Mutations in a minibinder against ThiS and their predicted effect on binding

The target is the sulfur carrier protein ThiS from Bacteroidota.

Target sequence: MQIKVNDQSYEVQVPFSIENLLAQLEKSSVTGIAIAINDEVIPKNEWNSHFLKEQDDILIVTATQGG

Starting design, the first incumbent: SNYIYMEMFVIDKNGKVELKVYEIDKDGLVDQLLEYFLQPLIKMPEEQLEYYKENFKKFVRKNILTGDGYTVEELEKALDEIYDQYLEYLRRRQ

In silico complex, binder last:
């Protein structure tokens, strides 16, 4: 299955959740991250149960927290 | 611990405004605000984006009620970072 993440293409297995994607991208922390798929924000509490589809267009945005 | 309490006005699918109160650690607060900010940002016309960002920052400043561990400046910085990343993403799609 082919997907795009921030304009970069990936080939991934089926089924593949948002949580699986974050693990493959080596995101050790998920704080400050928001995700939209095909222009719809997916709430963080749904990431482990949201499965990706062929040709999904995924936007991952990350905020740094100040100190 | 790093808990804060946040009050947010949320508009439901019927247009009804509800006051929601959250007990959130610092990390949970940022995540929720980012999602609440990003969803309308993606849906609106490009000419409205900066106006929306500035109004959302005013909404955040008005509605954050805490005396502990809270920095409005950190939240506003996070919103600006998300905004800039969305503008970059939008440019690449065009």
């Amino acid at each position: 299955m082919q997907i795009k993440v921030n304009d970069q293409s990936y080939e991934v297995q089926v089924p593949f959740s948002i949580e699986n994607l974050l693990a493959q991208l080596e995101k050790s922390s998920v704080t400050g991250i928001a995700i939209a798929i095909n222009d719809e924000v997916i709430p963080k509490n749904e990431w482990n149960s949201h499965f990706l589809k062929e040709q999904d267009d995924i936007l991952i945005v990350t905020a740094t927290q100040g100190g | 611990s790093n808990y804060i309490y946040m009050e947010m006005f949320v508009i439901d699918k019927n247009g009804k405004v509800e006051l929601k109160v959250y007990e959130i650690d610092k990390d949970g607060l940022v995540d929720q605000l980012l999602e609440y900010f990003l969803q309308p940002l993606i849906k609106m016309p490009e000419e409205q984006l900066e106006y929306y960002k500035e109004n959302f920052k005013k909404f955040v400043r008005k509605n954050i009620l805490t005396g502990d561990g809270y920095t409005v400046e950190e939240l506003e910085k996070a919103l600006d970072e998300i905004y800039d990343q969305y503008l970059e993403y939008l440019r690449r799609r065009q």

Every structure and every outcome described here is computed, not measured, so experiments could disagree.

The first trial is V30L. V30 sits on helix 1 of the binder and only grazes the target's G32 and Q65. Predicted affinity is higher with the mutation, and V30L joins the incumbent. L30 now rests against the target's G32. A likely reason is that leucine's larger nonpolar side chain covers more of the surface that valine hardly reached.

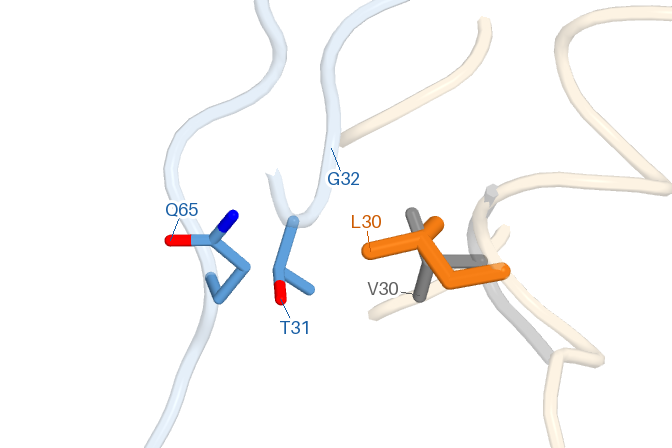
V30L on the binder, with the old side chain in gray, the new one in orange and the target's T31, G32 and Q65 in blue. Only one of the repeated predictions is pictured each time, with dashes for its possible hydrogen bonds; some don't hold up in repeat predictions, and the text doesn't count them.

The next trial is K20E/Q39E. K20, on the binder's strand 2, has no steady contact with the target. Q39, on helix 1, hydrogen-bonds to the backbone of the target's D39 and V41 and also packs against V41. The pair is predicted to be tolerated, with no real change in binding, so the incumbent stays. E20 still touches nothing, while E39 keeps the V41 contacts and loses the hydrogen bond to D39. Retaining the V41 contacts may be enough at this position.

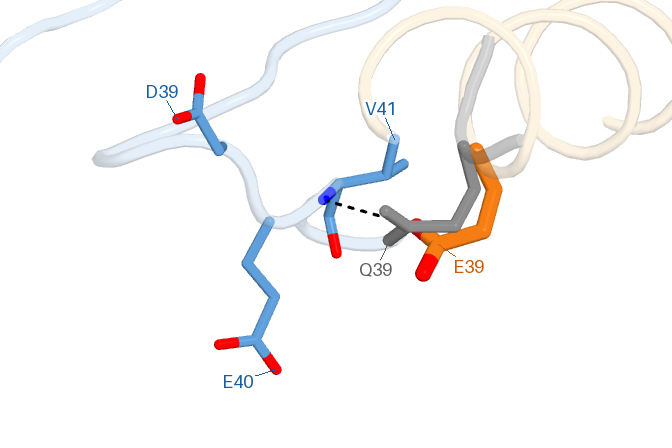
Q39E on the binder, shown with the target's D39, E40 and V41.

In the I42K trial, the mutation is again on helix 1, where I42 packs against the target's D39. Computed binding goes down, and the incumbent keeps its isoleucine. This happens even though K42 forms a salt bridge with D39 and also touches A36. The contacts alone don't explain the drop; one possibility is that lysine's charge costs more to move out of water than the salt bridge returns.

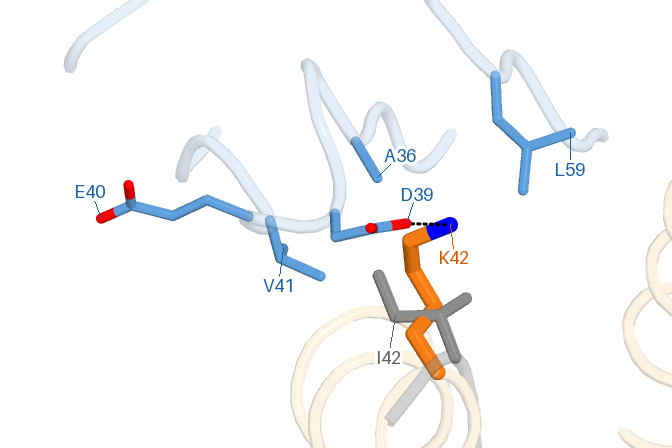
I42K on the binder, shown with the target's A36, D39, E40, V41 and L59.

L38M/Q39H changes two neighbors on helix 1. L38 packs against the target's V41, and Q39 makes the backbone hydrogen bonds and V41 contact already described. Together the mutations are predicted to be damaging, and neither is kept. M38 shifts its packing from V41 to V61, while H39 still packs against V41 but makes no hydrogen bond to the backbone. Losing the leucine's contact with V41 may matter, but the trial can't say which mutation is responsible.

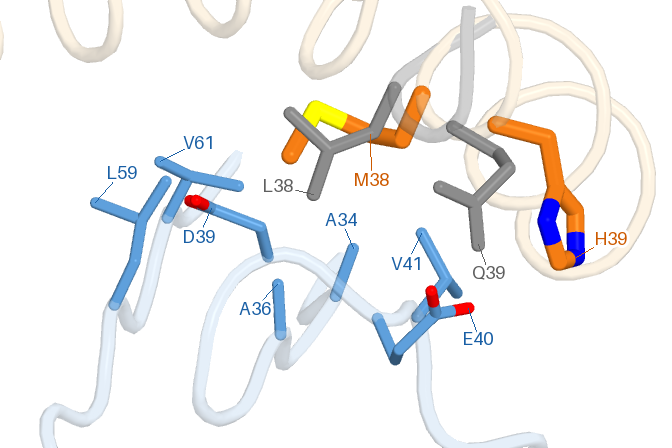
L38M and Q39H on the binder, shown with the target's A34, A36, D39, E40, V41, L59 and V61.

Q39K tests position 39 by itself, starting from the same glutamine and its contacts with D39 and V41. Predicted affinity is essentially unchanged, so the incumbent stands. K39 packs against V41 without the two backbone hydrogen bonds, and the binder's neighboring K43 picks up one to the backbone of D39. That replacement may help explain why the change costs so little.

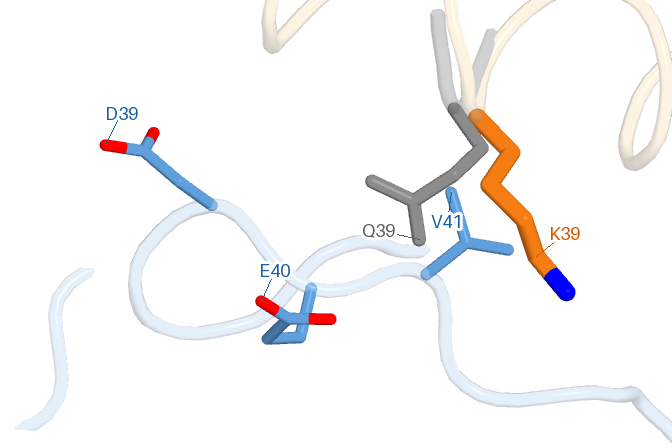
Q39K on the binder, shown with the target's D39, E40 and V41.

L38F/A78L enlarges two nonpolar side chains. L38 packs against the target's V41; A78, on helix 3, only brushes A63. Computed binding drops sharply, and the incumbent is unchanged. Yet F38 touches A34, A36, V41, L59 and V61, and L78 packs against A63 and T64. Elsewhere, the binder's Q39, E81 and Y89 each lose a hydrogen bond. The added bulk may push neighboring contacts out of place, though the two mutations can't be separated.

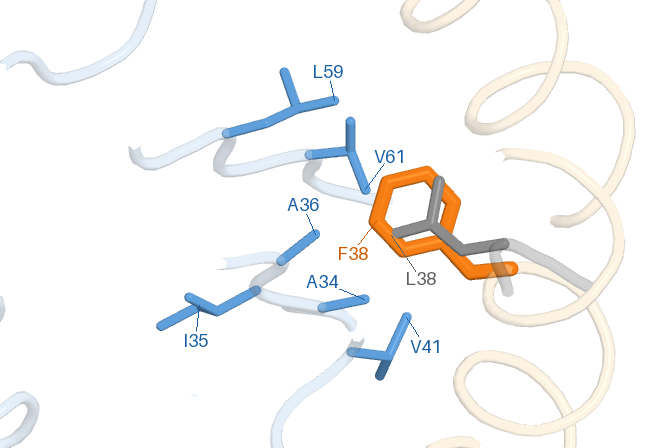
L38F on the binder, shown with the target's A34, I35, A36, V41, L59 and V61.

L38W/E81D places a still larger aromatic residue at position 38 and shortens an acidic one on helix 3. L38 packs against V41, while E81 packs against the target's T64 and hydrogen-bonds to both its side chain and its backbone. The pair is predicted to be strongly damaging, and the incumbent remains. W38 reaches A34, I35, A36, V41, L59 and V61, but Q39 loses both backbone hydrogen bonds. D81 keeps its hydrogen bonds to T64 and loses the packing. Crowding by the large ring is again a plausible reason, not a proven one.

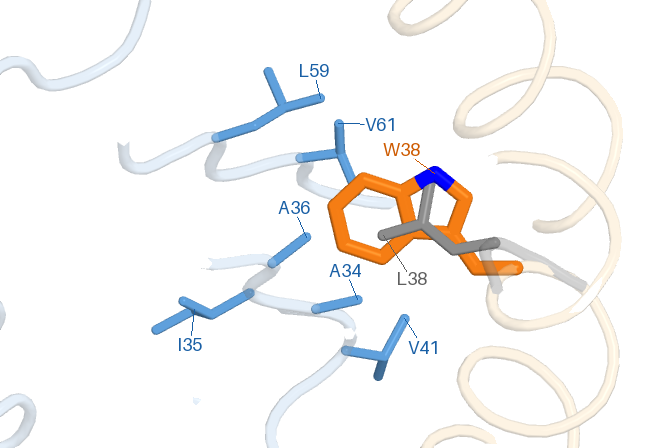
L38W on the binder, shown with the target's A34, I35, A36, V41, L59 and V61.

P40V/M44Q moves to positions without steady target contacts: P40 on helix 1 and M44 in the loop after it. Predicted affinity is higher, and both mutations enter the incumbent beside L30. V40 and Q44 still don't touch the target. Instead, L38 now also packs against A34, and R92 on helix 3 forms a salt bridge with the target's D7, while Q39 loses its backbone hydrogen bonds. Proline fits poorly within a helix, so valine may support helix 1 better, but the separate contribution of Q44 is unknown.

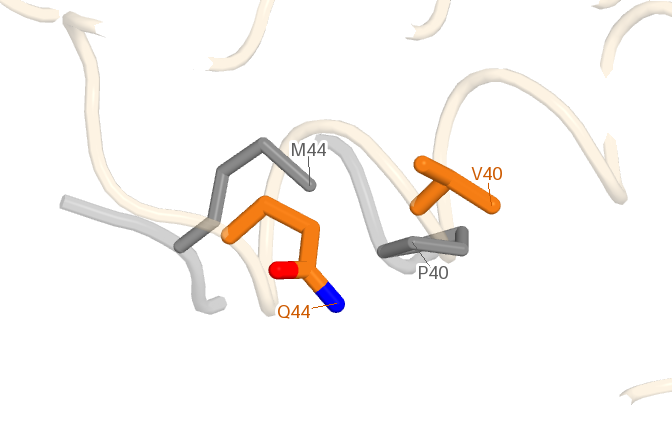
P40V and M44Q on the binder, with no target residue close enough to be drawn.

D31N/Y89F trims charge from helix 1 and a hydroxyl group from helix 3. D31 hydrogen-bonds to the backbone of the target's G32 and forms a salt bridge with K44; Y89 packs against L59. The pair is predicted to be neutral, leaving the incumbent as it was. N31 gives up the salt bridge but hydrogen-bonds to the backbone of V30, G32 and I33 and packs against T31. F89 still packs against L59. The new polar contacts may offset the lost charge pairing, and the aromatic ring is preserved.

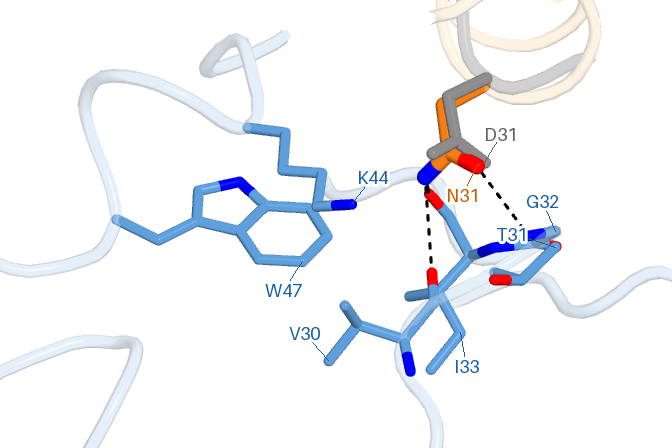
D31N on the binder, shown with the target's V30, T31, G32, I33, K44 and W47.

L38M/E81A revisits two positions. In the current incumbent, L38 packs against A34 and V41, and E81 packs against A63 and T64 while hydrogen-bonding to T64's side chain and backbone. Computed binding goes down, so neither mutation is carried forward. M38 packs only against V61, and A81 only against A63. Alanine can't replace glutamate's side-chain hydrogen bonds, which may contribute to the loss, but the methionine is also a suspect.

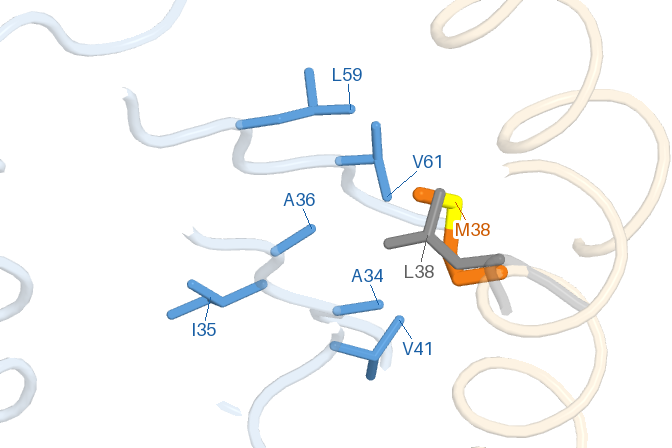
L38M on the binder, shown with the target's A34, I35, A36, V41, L59 and V61.

I82D/Y89Q puts polar side chains at two helix 3 positions. I82 packs against the target's V61, T62 and A63, and Y89 against L59. Predicted affinity is far lower, and the incumbent holds. The model doesn't settle on a reliable arrangement for this variant, so its new contacts can't be read. Placing a negative charge where isoleucine met mostly nonpolar surface is a likely problem, although the loss of tyrosine's ring may add to it.

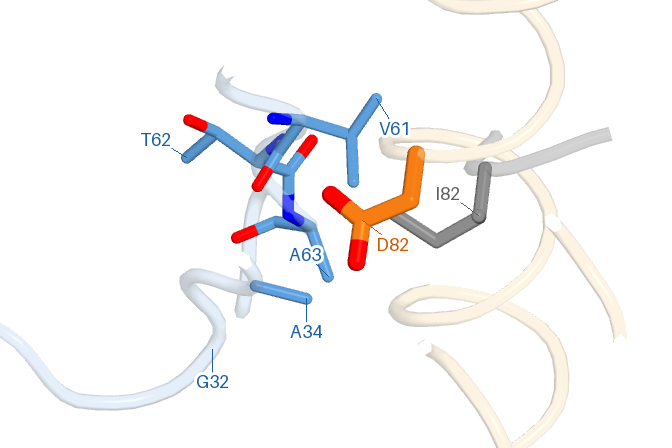
I82D on the binder, laid onto the earlier design's pose, with the target's G32, A34, V61, T62 and A63.

K20V replaces a charged residue on strand 2 that has no steady target contact. It is predicted to be tolerated, with binding about level, and K20 stays in the incumbent. V20 doesn't touch the target either, which fits the small effect.

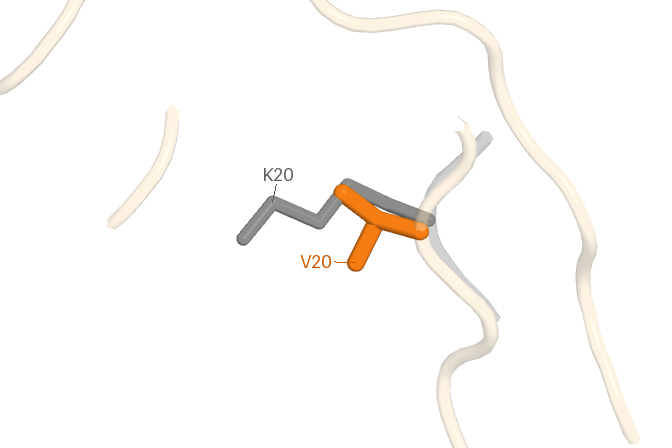
K20V on the binder, with no target residue close enough to be drawn.

D31K/E81Y reverses a charge on helix 1 and swaps an acid for an aromatic residue on helix 3. D31 contributes the G32 backbone hydrogen bond and the K44 salt bridge; E81 packs against A63 and T64 and hydrogen-bonds to T64. Together the mutations lower predicted affinity, and the incumbent is retained. K31 hydrogen-bonds to the backbone of I33 and packs against K44, while Y81 packs against T62, T64 and Q65 without E81's hydrogen bonds. Bringing two positive charges together at K31 and K44 is probably unfavorable, but Y81 could share the blame.

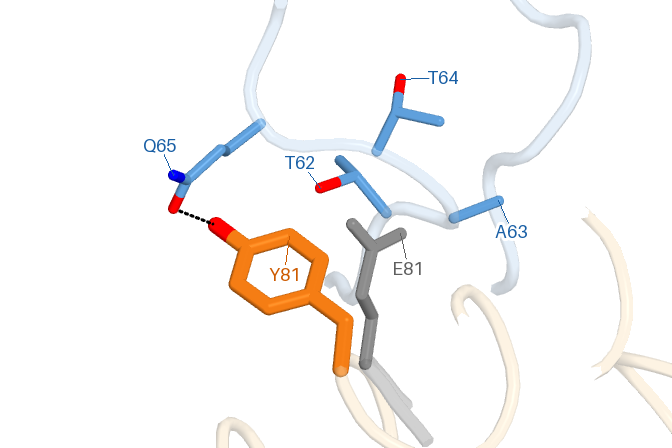
E81Y on the binder, shown with the target's T62, A63, T64 and Q65.

Q32D adds a negative charge on helix 1, at a position with no steady target contact. Computed binding stays about the same, so the incumbent keeps Q32. D32 remains clear of the target. Nearby, E35 loses its hydrogen bond to the backbone of K44, while D31 gains packing against K44 and L38 gains packing against V61. These small shifts may balance out.

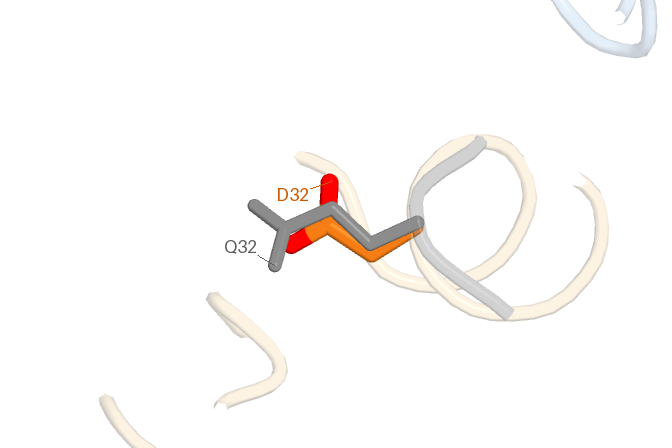
Q32D on the binder, with no target residue close enough to be drawn.

L34F/Q48N combines a larger side chain on helix 1 with a shorter polar one on helix 2. L34 packs against the target's G32; Q48 has no steady contact. The pair is predicted to be damaging, and the incumbent doesn't change. F34 packs against both G32 and A63, and N48 still touches nothing. However, L30 no longer packs against G32, and D31 loses its hydrogen bond to that residue's backbone. The larger ring may disturb these neighbors, though the effect of Q48N isn't isolated.

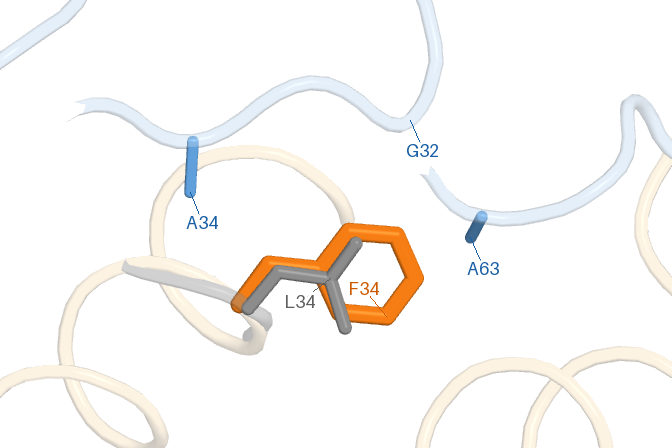
L34F on the binder, shown with the target's G32, A34 and A63.

I11V removes a little nonpolar bulk from strand 1, where I11 has no steady target contact. Predicted affinity is practically unchanged, and I11 is kept. V11 doesn't meet the target either, so a small change between similar residues has little visible effect at the interface.

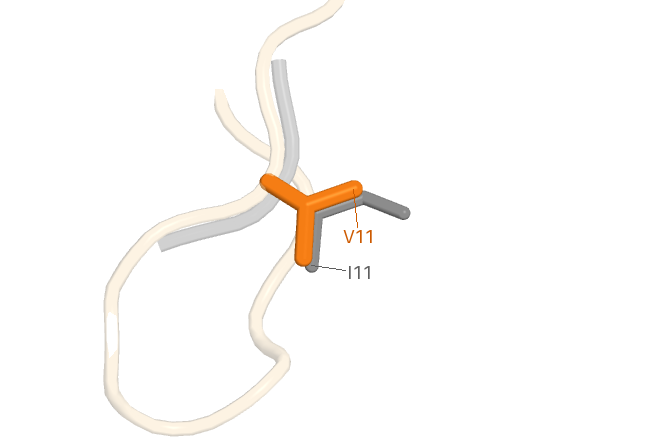
I11V on the binder, with no target residue close enough to be drawn.

L30V/V40P restores the starting residues at two helix 1 positions. L30 packs against the target's G32 and Q65, while V40 makes no steady contact. Computed binding goes down, and the incumbent keeps L30 and V40. V30 loses steady contact with the target, and P40 has none. L38 also loses its packing against A34, and R92 its salt bridge with D7, although Q39 regains both backbone hydrogen bonds. Less nonpolar contact at position 30 is a likely contributor, with proline in the helix another.

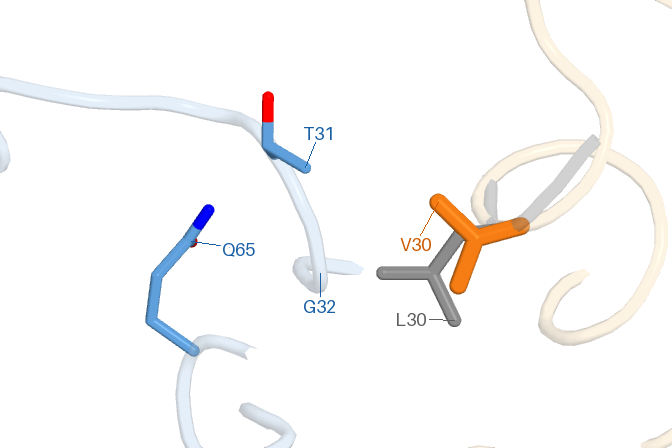
L30V on the binder, shown with the target's T31, G32 and Q65.

The overall best design is therefore the starting sequence with V30L, P40V and M44Q. Its predicted affinity is far higher than that of the starting design.

Final design: SNYIYMEMFVIDKNGKVELKVYEIDKDGLLDQLLEYFLQVLIKQPEEQLEYYKENFKKFVRKNILTGDGYTVEELEKALDEIYDQYLEYLRRRQ

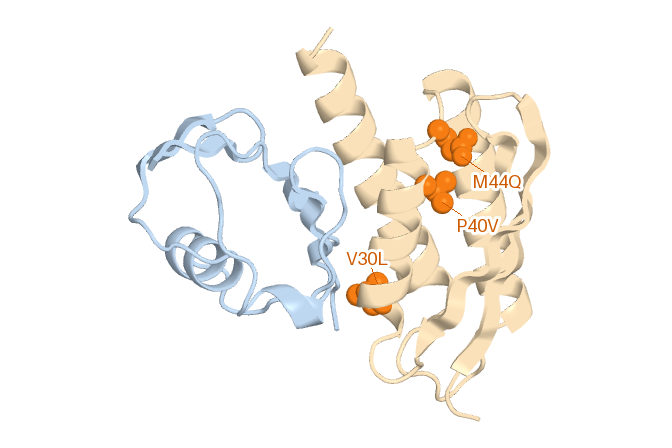
The whole final complex, with the target in pale blue, the binder in pale orange and the side chains that differ from the start as orange spheres.

For this target, the predictions favor a binder that lays two helices across it. On helix 1, L30 and L34 supply medium-sized nonpolar side chains against G32. Leucine is favored over valine at 30, and the phenylalanine tried at 34 came with a loss. L38 packs against A34 and V41. Methionine, phenylalanine and tryptophan there all accompanied lower predicted affinity, so leucine looks the safest choice, although each was tested beside another mutation. I42 is better left nonpolar than changed to lysine, even with the target's D39 close by.

Polar positions need more individual treatment. D31 suits the surface near K44; asparagine was tolerated alongside Y89F, whereas lysine appeared in a losing pair. Position 39 is more forgiving, since lysine alone was neutral, as was glutamate in a pair. On helix 3, E81 hydrogen-bonds to T64, and its aspartate, alanine and tyrosine replacements all came in losing pairs. I82 should stay nonpolar against V61, T62 and A63, and an aromatic residue at 89 suits L59. R92 and R93 offer positive charge to the target's acidic D7 and D57, though neither arginine was tested directly.

What to avoid, on these predictions, is extra bulk at 38, charge at 42 or 82, and any assumption that more contacts mean tighter binding. Positions away from the target still deserve attention: changes at 11, 20 and 32 made little difference, yet P40V/M44Q improved predicted binding without either new residue touching ThiS.